Target, a sulfurtransferase from Xanthobacter autotrophicus (possibly a single domain of it): GILDARFFSFYVGLEKRPNIAKAGHIPGATLFPFDANFAANGTYRPKEELARAYTAVGLGPQQTVAAYCNTAHVSAISWFVLHELLGYRDVMLYDGSMLAWSKHGLPV

Starting design, a 76-residue minibinder: QLTYREQKRRMRRRAARSPRYQALSPRQRRIYRYAMNRVLREVFGEADEDDDDEDEGFTEEDEEWGYREFVAIARQ

A model of the two together, with the target as the first chain:
């Protein structure tokens, strides 16, 4: 699977960063915004709650998952949650992020 | 359920055993630790006064490299 860790507005194409050629998301990417990992008090949610939430959007621990965002910083946080907290077997960062994907004219 | 300090210790031990980490220069190791600790602090909502990974004027490119390198080494 492909994980898009951006805000909903970026995922649906209502916003884009100025240096991104096209609005939207990588086709087939599952949205799970970075901030959805937080509880209301600002701490990260219990891992059991997170595991259920990621399952609800169609991801699972046996899938290969490539995470992306506008930067590697946010993607690395999502990687840590999936790989280190939830035990996903195979998680990586998508090297290009939206910047590289959109610059090469790839579909969105 | 591990705390920030326990996770930091666990991730440091994993890196120390990694040939890829062992090959990094001293400056690259500082960038790596900065990125790693930043991710852990944000996940756990904690900080350690004794962290020696304060921002040393790293560029955005250094930081981007650091996050990618952290994941590459840690995902082992």

The site centers on a helical stretch of the target that presents A72, H73, A76, I77, W79, F80 and E84, bordered by strand and loop residues such as F38, Y44, D90, L93 and D95. Binder helix 1 lies by target F80 and E84, helix 3 covers H73, I77 and F80, and helix 4 runs from A72 past W79 to the strand.

All structures and binding outcomes here come from computation, and none from experiment. Every swap is in the binder, and each design is compared with the reference, the best design so far, which is initially the starting one.

## Design 1

What happens with M11L in helix 1 and V43L in helix 3?

Result: The design ranks better and becomes the reference. Binder V43 rests against target Y44 and F80; the longer leucine also reaches F38 and I77 and forms a backbone-to-backbone hydrogen bond with target Y44. Position 11 only grazes target F80 and E84 with either residue. Fuller coverage of the hydrophobic patch is the likelier cause, though neither swap is tested alone.

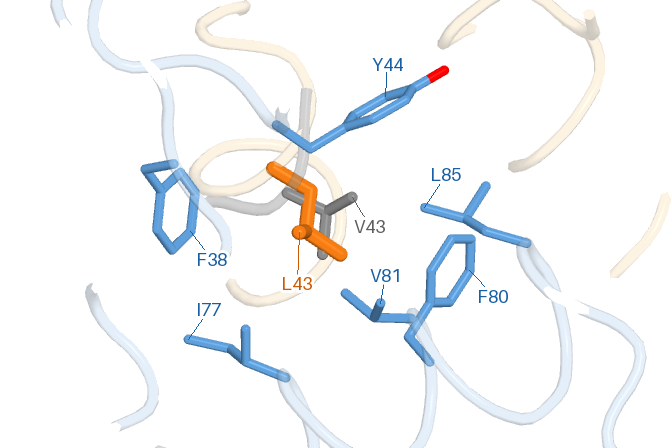
V43L among target F38, Y44, I77 and F80, with the old side chain gray, the new one orange and target residues blue. In every panel, a dashed line is a polar contact in that particular model; the text follows the consensus of the predictions, so the two can differ.

## Design 2

How do Q7M in helix 1 and E64L in helix 4 fare?

Result: They are predicted to destabilize the complex greatly. Binder M7 touches target F80 just as the glutamine does. Leucine at 64, however, cannot make the glutamate's hydrogen bond to the backbone of target A72, and it loses touch with T71. The salt bridges from binder R10 to target E84 and binder R68 to target D95 also vanish, so lost polar anchoring may explain the drop.

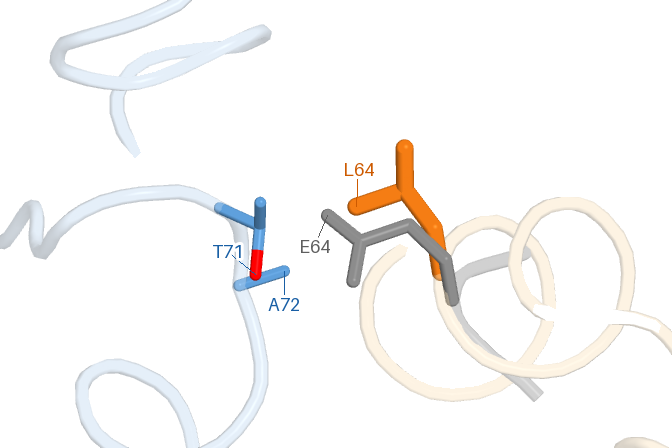
E64L beside target T71 and A72.

## Design 3

What about Y67F and V71L, both in helix 4?

Result: The pair ranks far worse, and the model cannot place the binder reliably. In the reference, binder Y67 lies against target A72, H73 and A76, while V71 nestles among A76, W79 and L93. Phenylalanine removes only a hydroxyl, whereas leucine adds bulk, which could crowd a snug site.

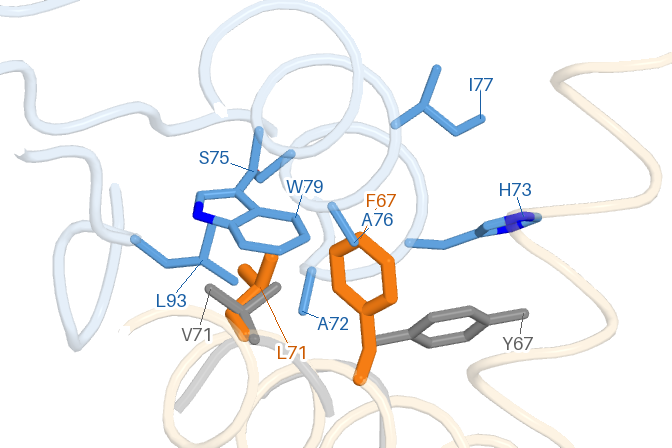
Y67F and V71L overlaid on the reference pose, near target A72, H73, A76, W79 and L93.

## Design 4

How does E42K in helix 3 do alongside W65I and Y67F in helix 4?

Result: It underperforms badly in silico, leaving the binding mode uncertain. Lysine reverses the charge of binder E42, which hydrogen-bonds to target H73 in the reference. Binder W65 has no steady target contact, so any effect there may be on the binder's fold. Position 67 again loses its hydroxyl.

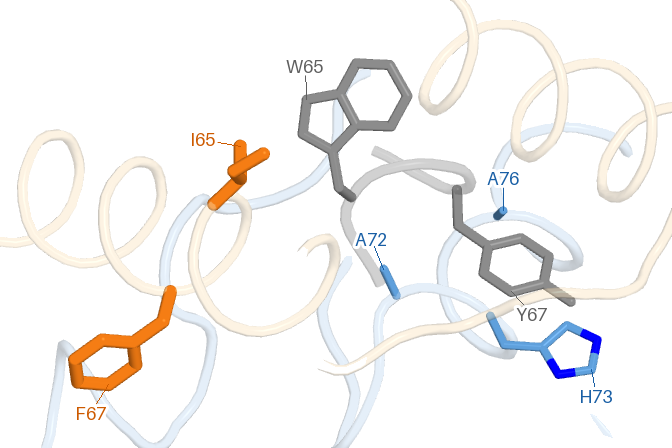
Y67F and W65I overlaid on the reference pose, with target A72, H73 and A76.

## Design 5

What follows from L40V and E42L in helix 3, plus E64Y in helix 4?

Result: The set is predicted to be strongly deleterious, and no dependable arrangement emerges. Valine shortens a side chain that meets target F80. The other swaps remove glutamates that hydrogen-bond to target H73 and the A72 backbone, and the added hydrophobic surface apparently does not compensate.

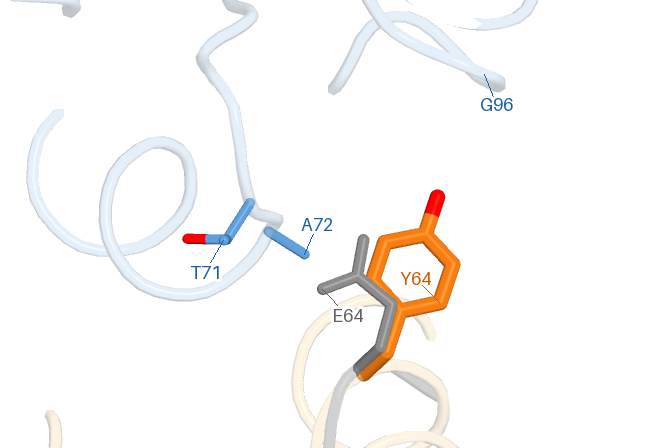
E64Y modelled onto the reference pose, near target T71, A72 and G96.

## Design 6

Where do R14N, L43A and Y67Q, in helices 1, 3 and 4, leave the design?

Result: It ranks far worse, with no trustworthy docking. Asparagine lacks the charge for binder R14's salt bridge to target E84. Alanine cannot span target F38, Y44, I77 and F80 as L43 does, and glutamine replaces the ring lying over A72, H73 and A76. Any of these losses could matter.

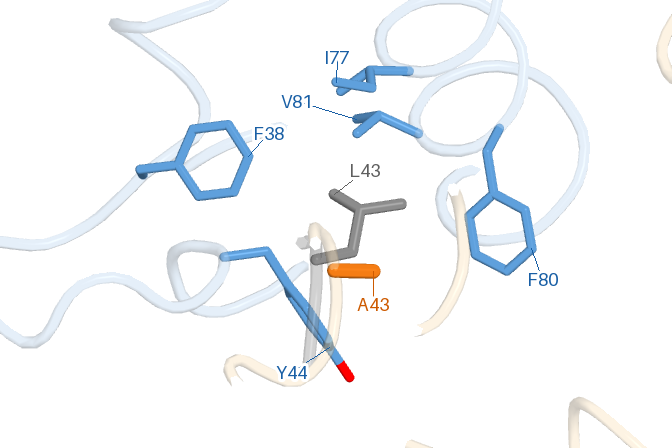
L43A overlaid on the reference pose, among target F38, Y44, I77 and F80.

## Design 7

What do E42R and L43V in helix 3 do together with Y67T in helix 4?

Result: This design outperforms the reference in silico and replaces it. Binder R42 leaves target H73 and lies against F38 and I77, as arginine's long hydrocarbon stem allows, while binder R38 picks up H73. Back at valine, position 43 touches only target F80, and the small T67 keeps only A72. R42 may be covering the surface that L43 vacates, but the contacts alone do not explain the gain.

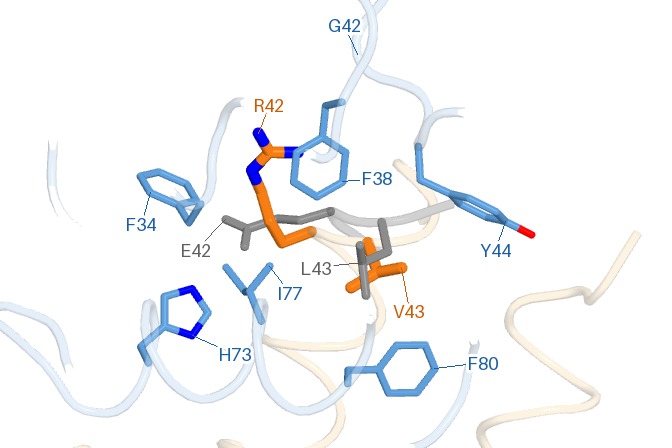
L43V and E42R with target F38, Y44, H73, I77 and F80.

## Design 8

What comes of R14E in helix 1, R38H in helix 3 and V71D in helix 4?

Result: They are predicted to destabilize the complex severely, and its geometry becomes unclear. Glutamate at 14 turns attraction to target E84 into likely repulsion. Aspartate at 71 brings a charge to the greasy site formed by target A76, W79 and L93, where shedding water would be costly. Histidine also shortens the side chain that meets target H73.

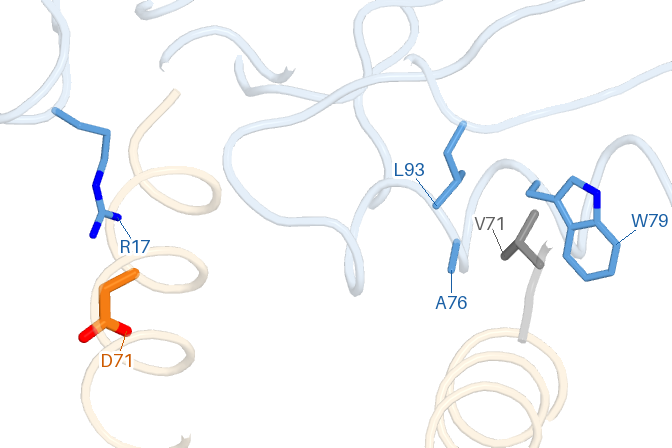
V71D placed on the reference pose, near target A76, W79 and L93.

## Design 9

How do V39L in helix 3 and A74L and R75F in helix 4 compare with the reference?

Result: They rank far worse, without a convincing bound structure. Binder V39 fits against target A76 and I77, and A74 against W79, so leucines may be too large there. Binder R75 lies along target W79 and M92, pairs with D90 and hydrogen-bonds to the V91 backbone. Phenylalanine can do neither of those polar jobs.

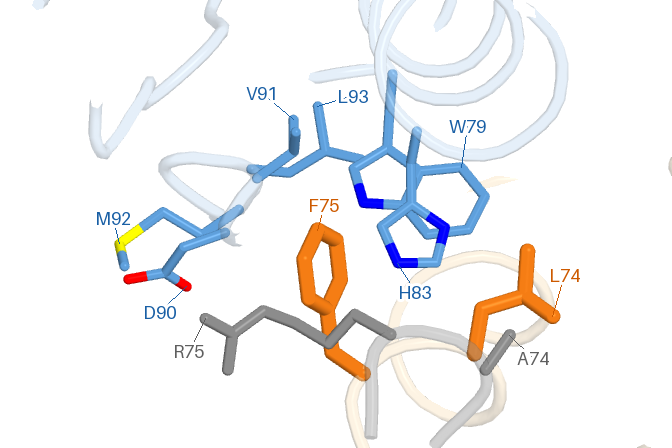
R75F and A74L near target W79, D90, V91 and M92.

## Design 10

What is the effect of Q7R, R42E and T67F, in helices 1, 3 and 4?

Result: The design ranks worse. Binder residue 7 trades contact with target F80 for a hydrogen bond to the E84 backbone. Binder E42 regains its hydrogen bond to target H73 and still touches I77, but gives up F38. Binder F67 covers target A72, H73 and A76, while V39 shifts from I77 to F80. Losing F38 may contribute, and the broader contact at 67 is not enough to offset the cost.

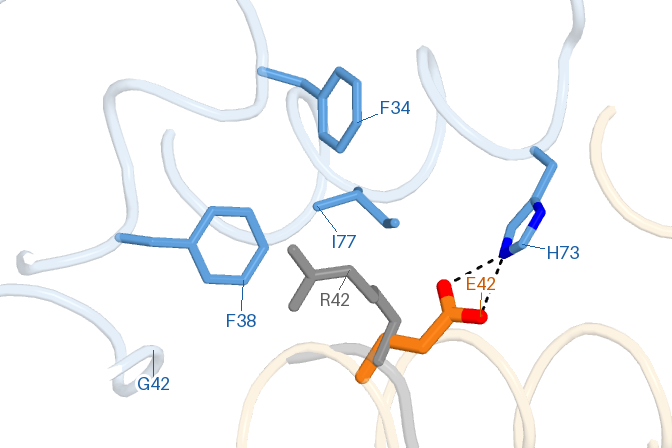
R42E with target F38, H73 and I77.

## Design 11

What if R14L in helix 1 joins T67F and A74P in helix 4?

Result: The combination is predicted to be highly deleterious, and the binder's position is unresolved. Leucine cannot pair with target E84, and proline may distort helix 4 where it meets W79. Phenylalanine at 67, beside target A72, still docks in design 10, which casts more suspicion on the other swaps.

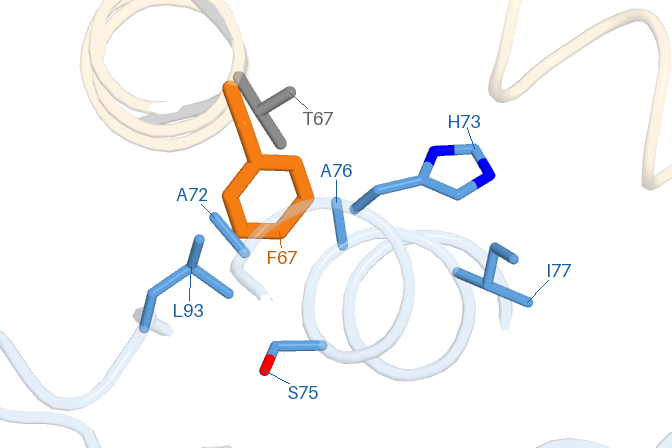
T67F overlaid on the reference pose, near target A72, H73 and A76.

## Design 12

How do Q1D at the N-terminus, L11M in helix 1 and F44Y in helix 3 perform?

Result: They are predicted to stabilize the complex, and all carry forward into a new reference. Binder residue 1 exchanges a hydrogen bond with target Y44 for a salt bridge with K47. The restored M11 now rests against target E84, which the leucine only brushes. Binder Y44 keeps the phenylalanine's contacts with target Y44 and F80, and binder R42 gains a hydrogen bond to the target G42 backbone. The new charge pair is a plausible contributor, but no swap is isolated.

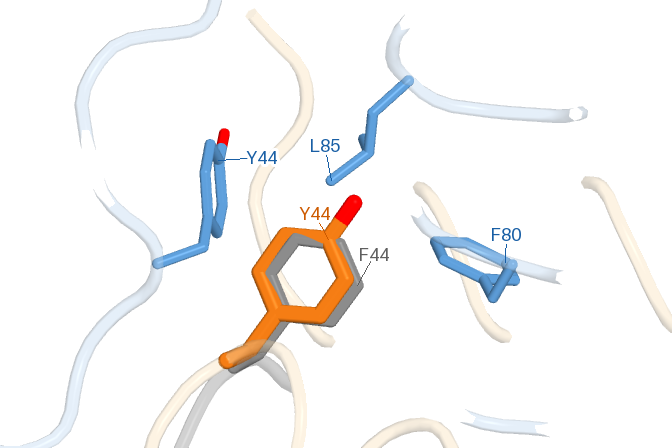
Binder swap F44Y beside target Y44, F80 and L85.

## Design 13

What happens with R10Q and R14Y in helix 1 and V43M in helix 3?

Result: The design falls far below the reference in silico and has no reliable placement. Both arginines form salt bridges with target E84 in the reference, and neither replacement is charged. That loss seems the likelier cause, since position 43, next to target F80, accepts a longer side chain in design 1.

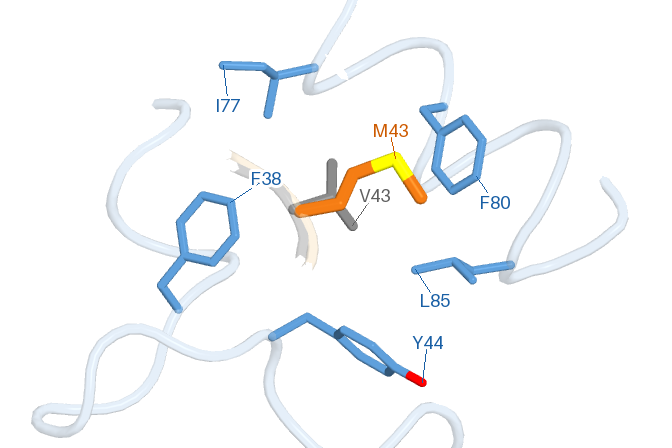
V43M laid onto the reference pose, among target F38, Y44, I77 and F80.

## Design 14

How about R14M, R42L and V71D, in helices 1, 3 and 4?

Result: A large destabilization is predicted, with the complex poorly defined. Methionine has no charge to offer target E84. Leucine might suit target F38 and I77, but its side chain cannot hydrogen-bond to the G42 backbone. Aspartate again puts a charge by target W79 and L93.

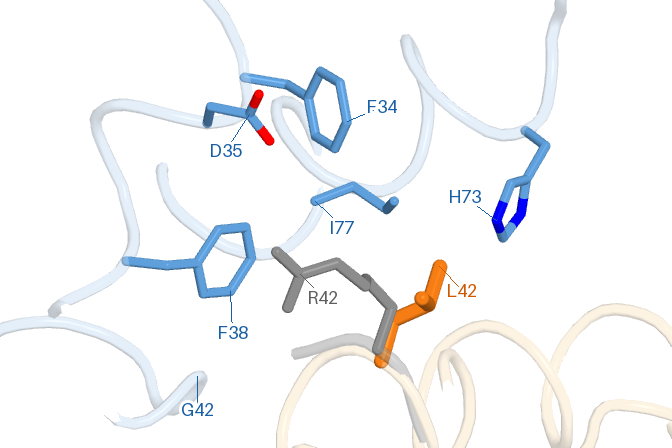
R42L overlaid on the reference pose, near target F38, G42 and I77.

## Design 15

What do R42K in helix 3 and T67F and V71L in helix 4 bring?

Result: They rank far worse, and the docking is uncertain. Lysine keeps the charge but lacks arginine's flat guanidinium group, which may matter near target F38 and G42. The F67 and L71 pairing from design 3 recurs, and its bulk could crowd target A76.

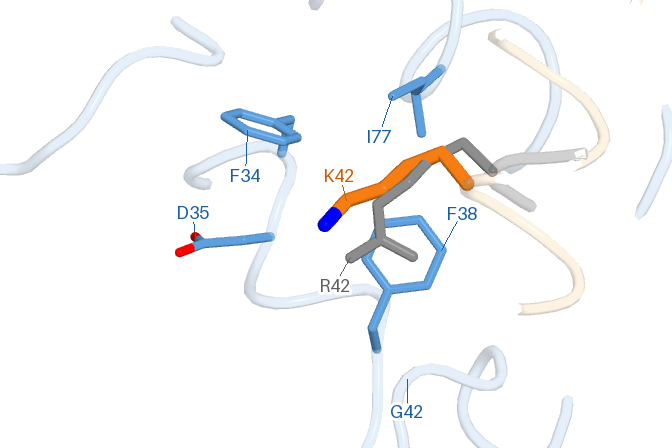
R42K with target F38, G42 and I77.

## Design 16

Where do E64R, T67H and V71I, all in helix 4, land?

Result: They underperform by a wide margin in silico, giving no credible bound arrangement. Arginine cannot accept the hydrogen bond that binder E64 appears to take from the target A72 backbone. Histidine enlarges position 67 beside A72, and isoleucine adds a carbon against target A76, W79 and L93. Even that small addition cannot be judged separately here.

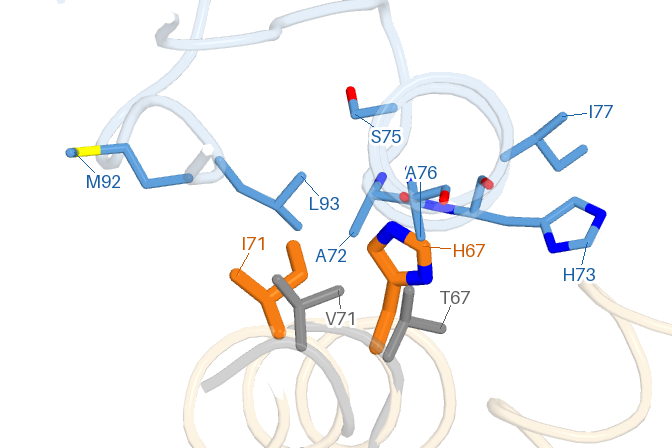
V71I and T67H overlaid on the reference pose, near target A72, H73, A76 and L93.

## Design 17

What is the outcome of Y44I in helix 3 with E64R and R68K in helix 4?

Result: These swaps are predicted to be very deleterious, and the model is unsure where the binder sits. Isoleucine removes the ring that meets target Y44 and F80, and the glutamate by target A72 is gone again. Binder R68 touches A72, hydrogen-bonds to the target Y94 backbone and pairs with D95, a combination the shorter lysine may struggle to maintain.

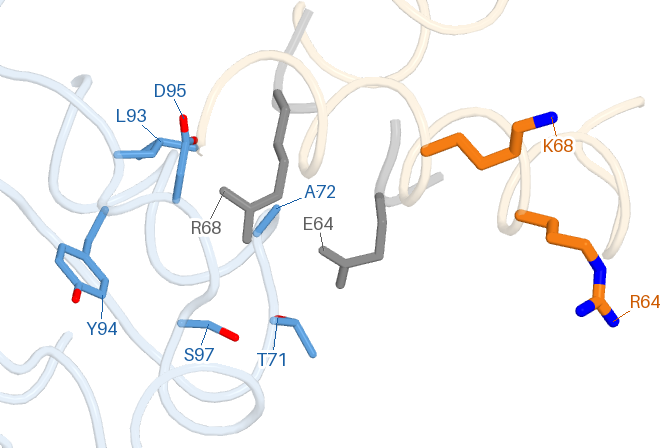
R68K and E64R set on the reference pose, near target T71, A72, Y94 and D95.

## Design 18

How do Q7H and R10Y in helix 1 fare with G45P in the loop after helix 3?

Result: The design ranks far worse and lacks a well-defined complex. Histidine changes the side chain against target F80, and tyrosine removes binder R10's salt bridge to E84. Binder G45 hardly contacts target G42, but proline could restrict the backbone where the helix ends.

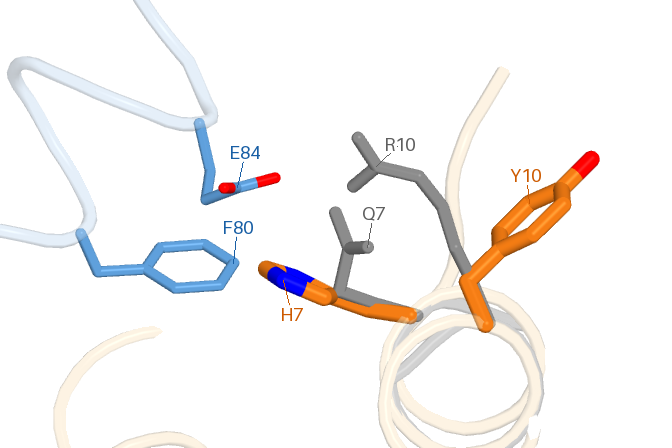
Q7H and R10Y overlaid on the reference pose, with target F80 and E84.

## Design 19

What results from Q7S in helix 1 plus E64Y and F70Q in helix 4?

Result: The complex is predicted to be much less stable, with the binder's orientation in doubt. Serine may be too short to reach target F80, tyrosine displaces the glutamate bonded to the A72 backbone, and glutamine removes the aromatic ring against W79. Their separate costs are unknown.

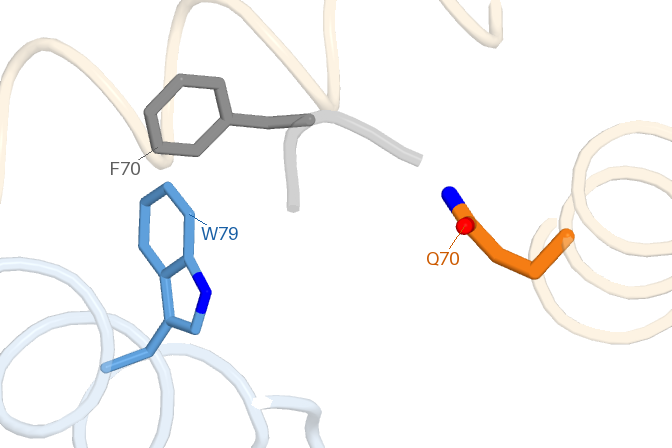
F70Q overlaid on the reference pose, beside target W79.

## The best design and what the target wants

Design 12 is the best overall. It ranks far better than the start and has a confidently predicted interface. Positions 11 and 43 are back to their original residues, leaving Q1D, E42R, F44Y and Y67T as the net swaps.

Final sequence: DLTYREQKRRMRRRAARSPRYQALSPRQRRIYRYAMNRVLRRVYGEADEDDDDEDEGFTEEDEEWGTREFVAIARQ

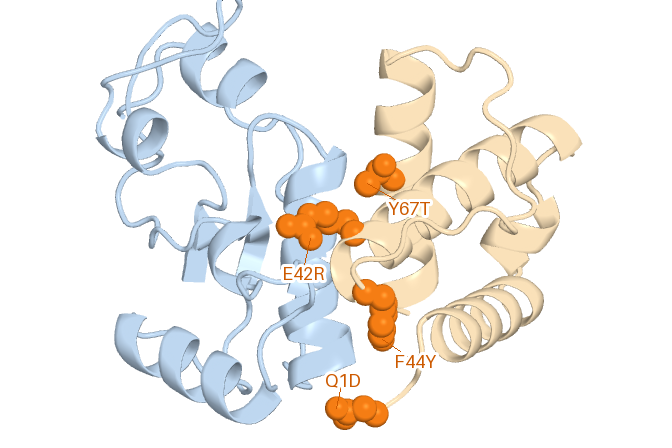
The whole final complex, with the target pale blue, the binder pale orange and side chains that differ from the start as orange spheres.

Because the swaps come in groups, the preferences at single positions are inferences. The predictions favor a closely fitted hydrophobic center: binder V39 against target A76 and I77, L40 and valine or leucine at 43 against F80, an aromatic ring at 44 against target Y44 and F80, and F70, V71 and A74 around W79. At 67, a small threonine beside target A72 suffices.

Around that center, they favor specific polar partners. Binder R10 and R14 pair with target E84, R68 with D95, R75 with D90 and D1 with K47. Binder E64 hydrogen-bonds to the target A72 backbone, while arginine at 42 combines contact with target F38 and I77 with a bond to the G42 backbone.

The predictions disfavor stripping the charges facing target E84, replacing binder E64, or putting extra bulk or a charge at 71: every design that does so ranks far worse. The same holds, on thinner evidence, for enlarging binder 39 and 74, replacing R68 or R75, and introducing proline at 45 or 74.